Substitutions in a minibinder against a Verrucomicrobiota ABC transporter

The binder covers a surface of helices and loops on an ABC transporter from Verrucomicrobiota, where nonpolar side chains lie among polar and charged ones. All structures and binding effects described here come from computation, and none has been measured.

Target sequence: MNPLLELVELSKSYPSPSDEDELKVFSGINLSVDKGSSVAIVGPSGSGKSTLLNVIGALDTPTEGEVRVGGKSIAEMDSAESAGYRNQTVGFVFQAHHLLPACTVLENVMVPALAGHGDLRGEELRKRAMGLLEEVGLAHRQGHRPGEISGGERQRAAVARSLVNRPSLLLADEPTGALDKNNSERLVDLLAGLNEKHGLTLLMVTHSEASAARMGRGYSLDEGRLSELSR

Starting binder, 83 residues: MSLKEKLKEQLKEFVKLLKELLYTEDEEEVRKEVKEKLEEIVETLKKMKKEGIKIEDIPVKEIAPFIVYFFGGEYRGLYPFLR

A model of the two together, with the target as the first chain:
């Protein structure tokens, strides 16, 4: 069986001020995520959750081990291939929405397609972005700017943006961390629905046990080690 | 002009070019300009980081998705700007 995402003995460290020391973030991480599944990784602040997602998303490189997506190691990609991977294969949702305040909600959703790695452009891009906004419950907001909508609506717009290029894998880094409880629950419902109804493969890191419980499988990242949570 | 002022101007120009790219019939030409401006912005950010210049009063977070989706170079050391 070939998982969509596979981490093989993955480790990440940073140099320390001392020549003899290094700052280990995690080591020996093994994980398999099947296509169409949803996975949560829980852990305290500073546990390395965001670093782990950054390595998976090719925003950083591992110290040891490898990340395989669709059976290919991302470490073998040159710079152009890596940019294409981030743009086409992976969608990102960050804790901060990162919407351009000078652009409308609709314009913000279209942004990832503008890099030119795929063939989605023009009216087809616009129609796709509008459909995604409908899916996330923002069709009535498409002409608004980010300053004219709530924080929960901004985060839903960021989810729509992350999907415009039809990624194989959605990476969500504390997607509800800036939201109140009600909006957090609504966002998790949205993500779970995208997974359940559309087969979106989702990997979420969070400190929220409630959010993690909504995913199909859960893991804990603590003291640099990953362990599966009981259901 | 200072690196902070340069960065602010580059960000304004970047957003203008990006909006042009959304609507232009000359997509390849404008896309090239967008990518070139992003490379200039990243270079300015690297210089500011090297010199210890703070960016808390500059809306660098607005370009995080563009760095993620457009930039083909090494991201290490840019993570503070991607939050």
């Amino acid at each position: 069986m070939n998982p969509l995402l596979e981490l093989v003995e993955l480790s990440k460290s940073y140099p320390s001020p001392s020549d003899e020391d290094e700052l280990k973030v995690f080591s020996g991480i093994n994980l398999s995520v099947d296509k169409g599944s949803s996975v949560a990784i829980v852990g305290p602040s500073g546990s390395g959750k965001s670093t782990l997602l950054n390595v998976i998303g090719a925003l950083d490189t591992p110290t040891e081990g490898e990340v395989r997506v669709g059976g290919k190691s991302i470490a073998e990609m040159d710079s152009a291939e890596s940019a294409g991977y981030r743009n086409q294969t992976v969608g990102f949702v960050f804790q901060a929405h990162h919407l351009l305040p000078a652009c409308t909600v609709l314009e913000n959703v279209m942004v990832p397609a503008l890099a030119g790695h795929g063939d989605l452009r023009g009216e087809e891009l616009r129609k796709r972005a509008m459909g995604l906004l409908e899916e996330v419950g923002l069709a009535h907001r498409q002409g608004h700017r980010p300053g004219e909508i709530s924080g929960g609506e901004r985060q839903r717009a960021a989810v729509a943006r992350s999907l415009v290029n039809r990624p194989s894998l959605l990476l969500a880094d504390e997607p509800t961390g800036a939201l109140d409880k009600n909006n957090s629950e609504r966002l998790v419902d949205l993500l779970a629905g995208l997974n359940e109804k559309h087969g979106l493969t989702l990997l979420m890191v969070t400190h929220s046990e409630a959010s993690a419980a909504r995913m199909g499988r859960g893991y804990s990242l603590d003291e640099g080690r990953l362990s599966e949570l009981s259901r | 002009m200072s690196l902070k002022e340069k960065l602010k101007e580059q960000l304004k120009e970047f957003v203008k070019l990006l909006k042009e790219l959304l609507y232009t019939e000359d997509e390849e030409e404008v896309r090239k300009e967008v990518k070139e401006k992003l490379e200039e912005i990243v270079e300015t950010l690297k210089k500011m980081k090297k010199e210890g210049i703070k960016i808390e009063d500059i809306p660098v977070k607005e370009i995080a998705p563009f760095i993620v989706y457009f930039f083909g170079g090494e991201y290490r050391g840019l993570y503070p700007f991607l939050r």

Each variant is made from the current lead, initially the starting binder, and compared with it. Substitutions are always in the binder.

Variant 1. What does R83K do at the binder's C-terminus? Prediction: It performs about as well as the current lead and is not kept. Arginine only grazes target A96, whereas lysine forms a salt bridge with target D173. An ion pair at a potentially mobile chain end may be worth little.

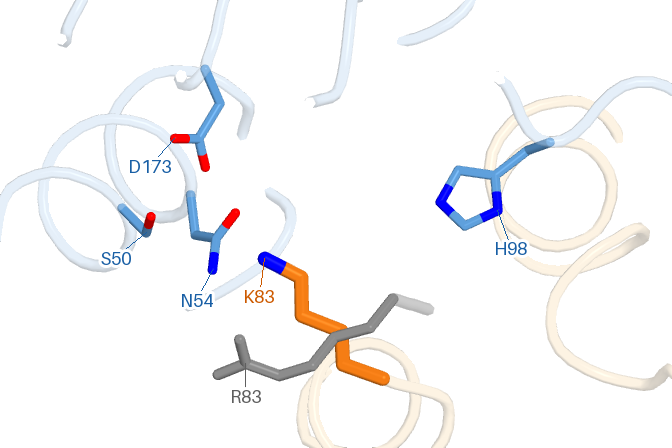
R83K is shown with target S50, N54, H98 and D173, with the old side chain in gray, the new one in orange and target residues in blue. Throughout, dashed lines are the polar contacts of just the one model drawn; a bond that most other predictions lack is treated as absent in the text.

Variant 2. How does G72E fare in the loop after helix 3? Prediction: Modelled stability is essentially unchanged, so glycine stays. Glutamate preserves the backbone hydrogen bond to target S79, which needs no side chain, and adds packing against target A83 without evident benefit.

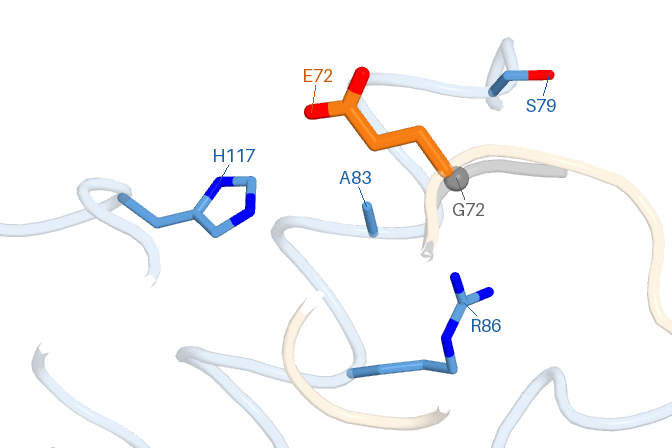
G72E is shown with target S79, A83, R86 and H117.

Variant 3. What if R83L makes the last side chain nonpolar? Prediction: The variant ties with the current lead and is set aside. Leucine trades a glancing contact with target A96 for equally faint ones with L59, F94 and H98. Binder R76 also settles against target L59 and T61, to no net effect.

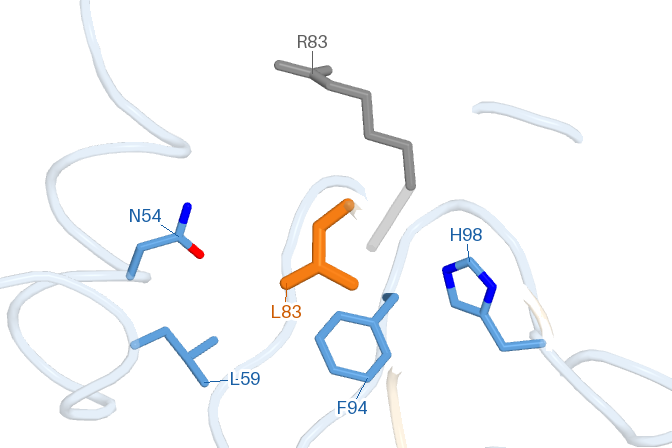
R83L appears alongside target N54, L59, F94 and H98.

Variant 4. Does R83M, with its flexible, uncharged side chain, change anything? Prediction: The effect is neutral in silico, and arginine remains. Methionine finds no lasting partner in place of target A96, and binder P65 loses its packing on target R161. Since lysine, leucine and methionine all match arginine, this position probably contributes little.

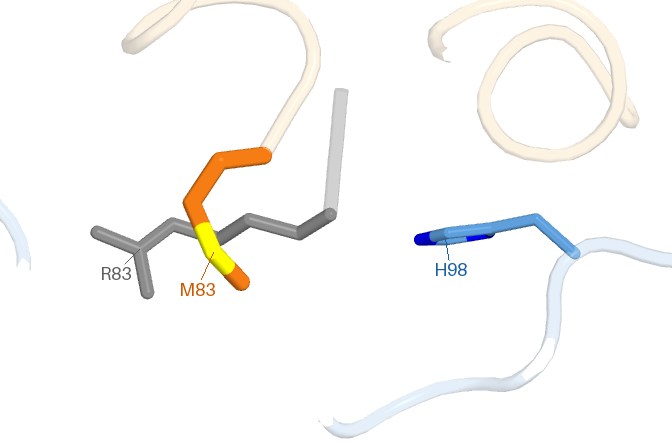
R83M is shown with target H98.

Variant 5. What follows when F70Q replaces an aromatic ring with an amide in helix 3? Prediction: The substitution is predicted to stabilize the complex and is carried forward. Phenylalanine lies against target L114 and A115, while glutamine hydrogen-bonds to target N87 and rests on P112. The binder also shifts: its E62 gains a backbone hydrogen bond to target H98, and its I63 meets target L100 and P101. In exchange, binder R31 loses its packing on target A115 and G116, and binder K35 its hydrogen bond to the A115 backbone. The gain may reflect both the amide pairing and the new seating.

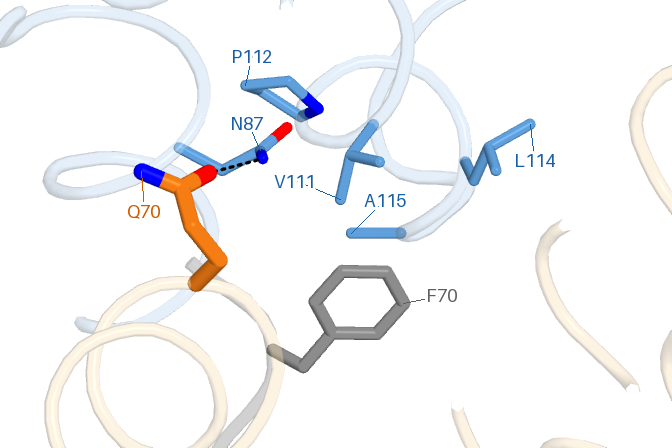
F70Q is shown with target N87, V111, P112, L114 and A115.

Variant 6. What is the effect of Y79S in helix 4? Prediction: Computed stability holds about level, and the substitution is not adopted. In the current lead, tyrosine touches target L59 and F94, while the small serine reaches only L59. The ring's contact with F94 therefore seems dispensable.

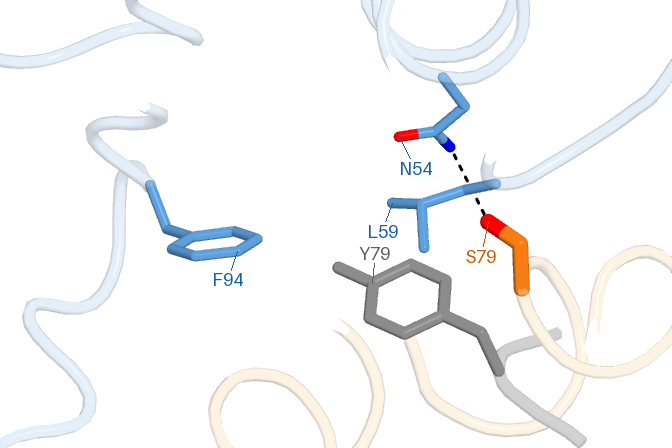
Y79S appears with target N54, L59 and F94.

Variant 7. How does L78I, which moves a side-chain branch in helix 4, compare? Prediction: It is on a par with the current lead, which keeps leucine. Neither isomer has a persistent contact with the target, which probably explains the indifference.

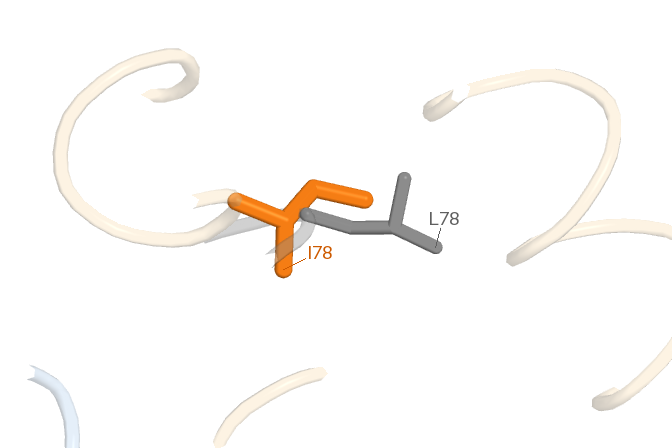
L78I is shown with no target residue near enough to draw.

Variant 8. What happens when I67F puts an aromatic ring into helix 3? Prediction: The variant underperforms in silico and is dropped. Neither residue steadily touches the target, so direct contacts do not explain this. Elsewhere, binder L18 leaves target L114, binder I63 leaves target P101, and binder E62 loses its backbone hydrogen bond to target H98. Binder R31, E62 and F66 gain packing on target G116, P101 and L100, respectively. The bulkier ring may disturb how the helices sit.

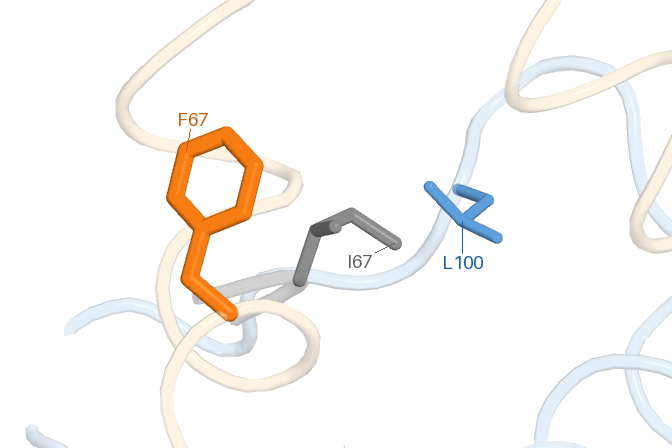
I67F is shown with target L100.

Variant 9. What happens when F71I takes an aromatic ring out of helix 3? Prediction: It is predicted to destabilize the complex severely, so phenylalanine stays. The ring spans target V111, L114 and A115, whereas isoleucine misses L114. Binder F66 also loses its packing on target H98, and binder Y69 on target R86 and F92, although binder Q70 picks up F92. This nonpolar patch seems to need the ring's reach, which may also hold neighboring binder residues in place.

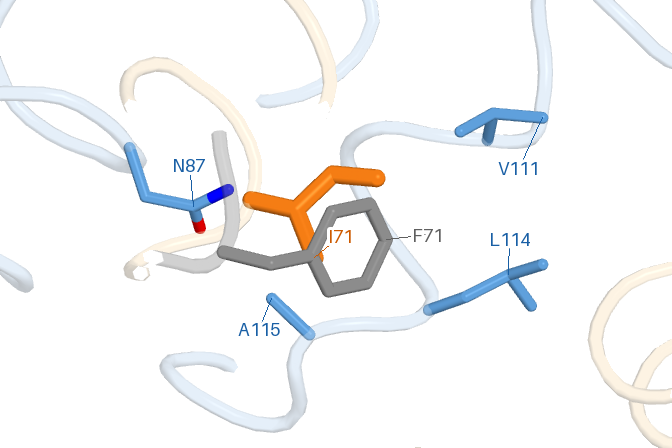
F71I appears among target N87, V111, L114 and A115.

Variant 10. Does L21M in helix 1 make a difference? Prediction: No appreciable change emerges, and leucine is retained. Both side chains lean on target L114, suggesting that either nonpolar residue of about this size serves.

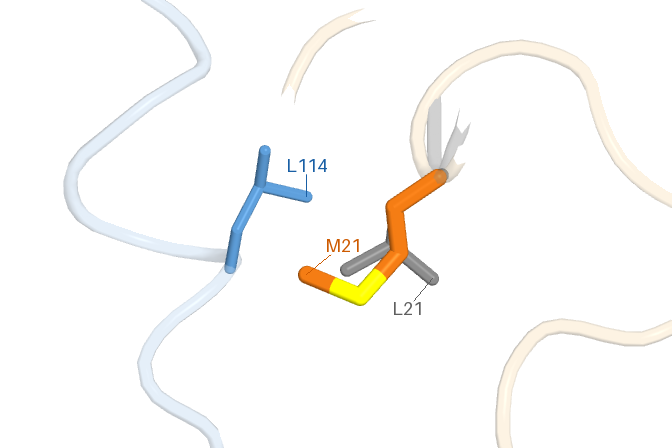
L21M is shown with target L114.

Variant 11. How does Y23H fare nearby in helix 1? Prediction: The variant roughly matches the current lead and is not taken further. Tyrosine both hydrogen-bonds to target E107 and packs against it, while histidine keeps just the hydrogen bond. The packing appears to add little, and the value of the bond remains untested.

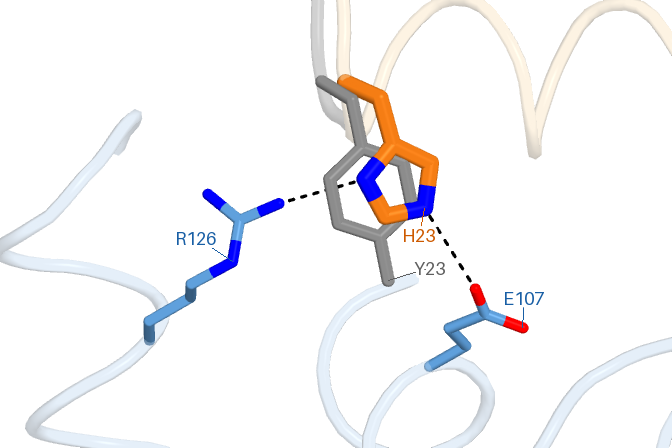
Y23H is shown with target E107 and R126.

Variant 12. What does Y69V, a smaller side chain in helix 3, bring? Prediction: It outperforms the current lead in silico and joins F70Q. Tyrosine packs against target L59, R86, F92 and F94 and hydrogen-bonds to the R86 backbone. Valine keeps the nonpolar partners L59, F92 and F94 and bonds to R86 through its own backbone, while binder P80 gains contact with target D60. A compact side chain may fit this hydrophobic site with less crowding.

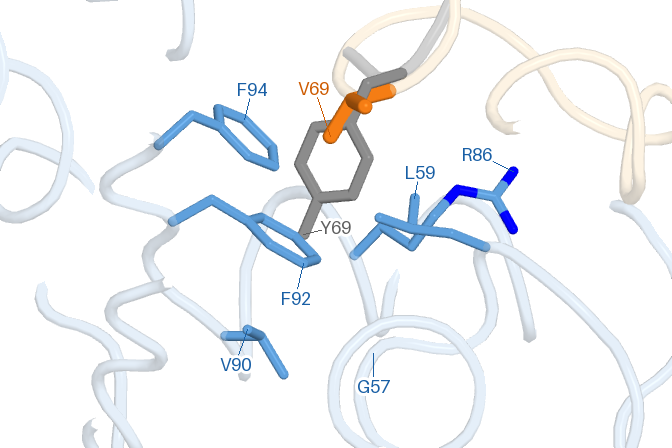
Y69V appears with target L59, R86, F92 and F94 among the surrounding residues.

Variant 13. What if E74L removes a charge from the loop before helix 4? Prediction: The complex is expected to be about as stable as before, and glutamate stays. Glutamate only brushes target S79, whereas leucine lies against target L59 and R86. Binder P80 loses its contact with target D60, so gains and losses may cancel.

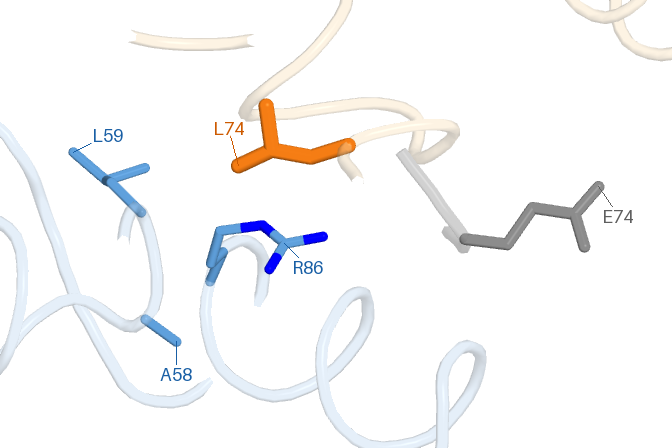
E74L is shown with target A58, L59 and R86, the old binder superimposed on the new pose.

Variant 14. What if F66K adds a charge to helix 3? Prediction: The variant underperforms by a wide margin in silico and is discarded. Phenylalanine nestles against target V111, P112 and R161, but lysine merely skims target F94 and H98. Backbone hydrogen bonds from binder E62 to target H98 and from binder V69 to target R86 disappear, as does binder I63's contact with target P101. Binder E62 gains packing on P101, and binder Q70 a backbone hydrogen bond to target N87. A flexible, charged chain is probably a poor replacement for a ring on a largely nonpolar site beside a positive arginine.

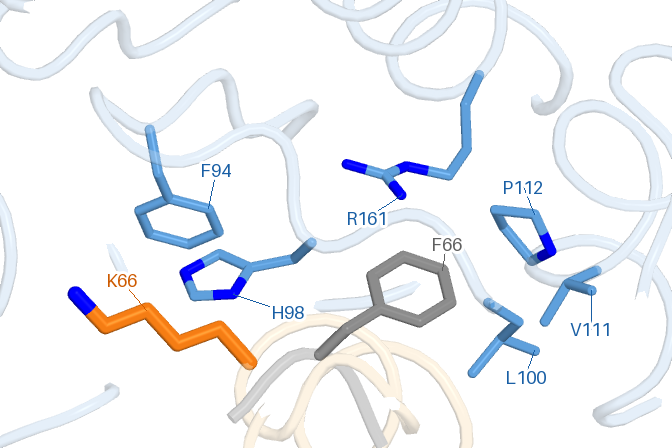
F66K is shown with target F94, H98, L100, V111, P112 and R161.

Variant 15. What comes of Y75A, which trims a helix 4 side chain to a methyl group? Prediction: This substitution is predicted to stabilize the complex and is kept. In the current lead, tyrosine has no lasting target contact, while alanine sits against target R86. Neighboring binder R76 gains packing on target A58 and D60 and a hydrogen bond to the backbone of target I74. Small and helix-friendly, alanine may let this segment approach more closely.

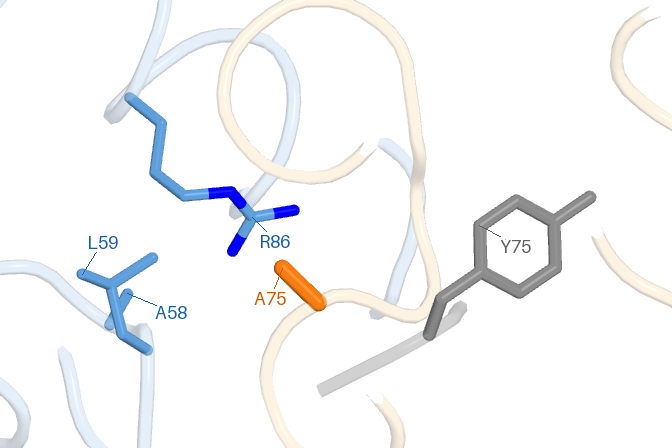
Y75A appears with target A58, L59 and R86.

The best design overall is F70Q+Y69V+Y75A. It far outperforms the starting binder in silico, and its interface is predicted with confidence.

Final sequence: MSLKEKLKEQLKEFVKLLKELLYTEDEEEVRKEVKEKLEEIVETLKKMKKEGIKIEDIPVKEIAPFIVVQFGGEARGLYPFLR

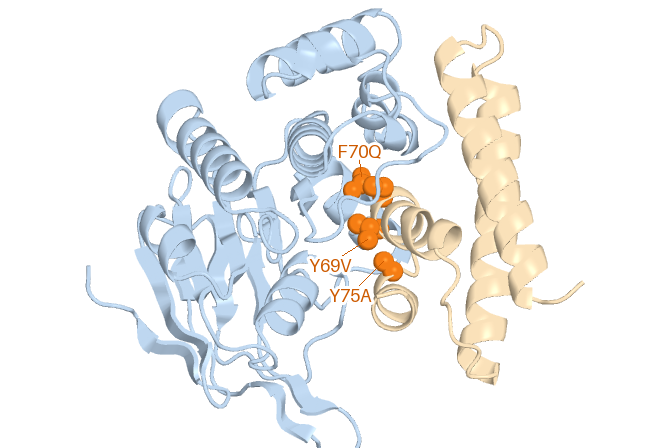
The whole final complex is shown with the target in pale blue, the binder in pale orange and the side chains of F70Q+Y69V+Y75A as orange spheres.

What does this target want from a binder? The predictions favor an interface built around helix 3, with aromatic rings at binder F66, against target V111, P112 and R161, and at binder F71, across target V111, L114 and A115. Rings are not preferred everywhere, however. The models favor a compact valine at binder position 69 facing target L59, F92 and F94, a hydrogen-bonding glutamine at 70 facing target N87, and a small alanine at 75 beside target R86.

Helix 1 adds modelled nonpolar contacts with target L114 and polar ones with target E107, and tolerates methionine at 21 or histidine at 23. The substitutions tried at binder positions 72, 74, 78, 79 and 83 change little, even when they add contacts. The predictions argue against a bulky ring at 67 and, most strongly, against exchanging the ring at 71 for a shorter, branched side chain or the ring at 66 for a positive charge.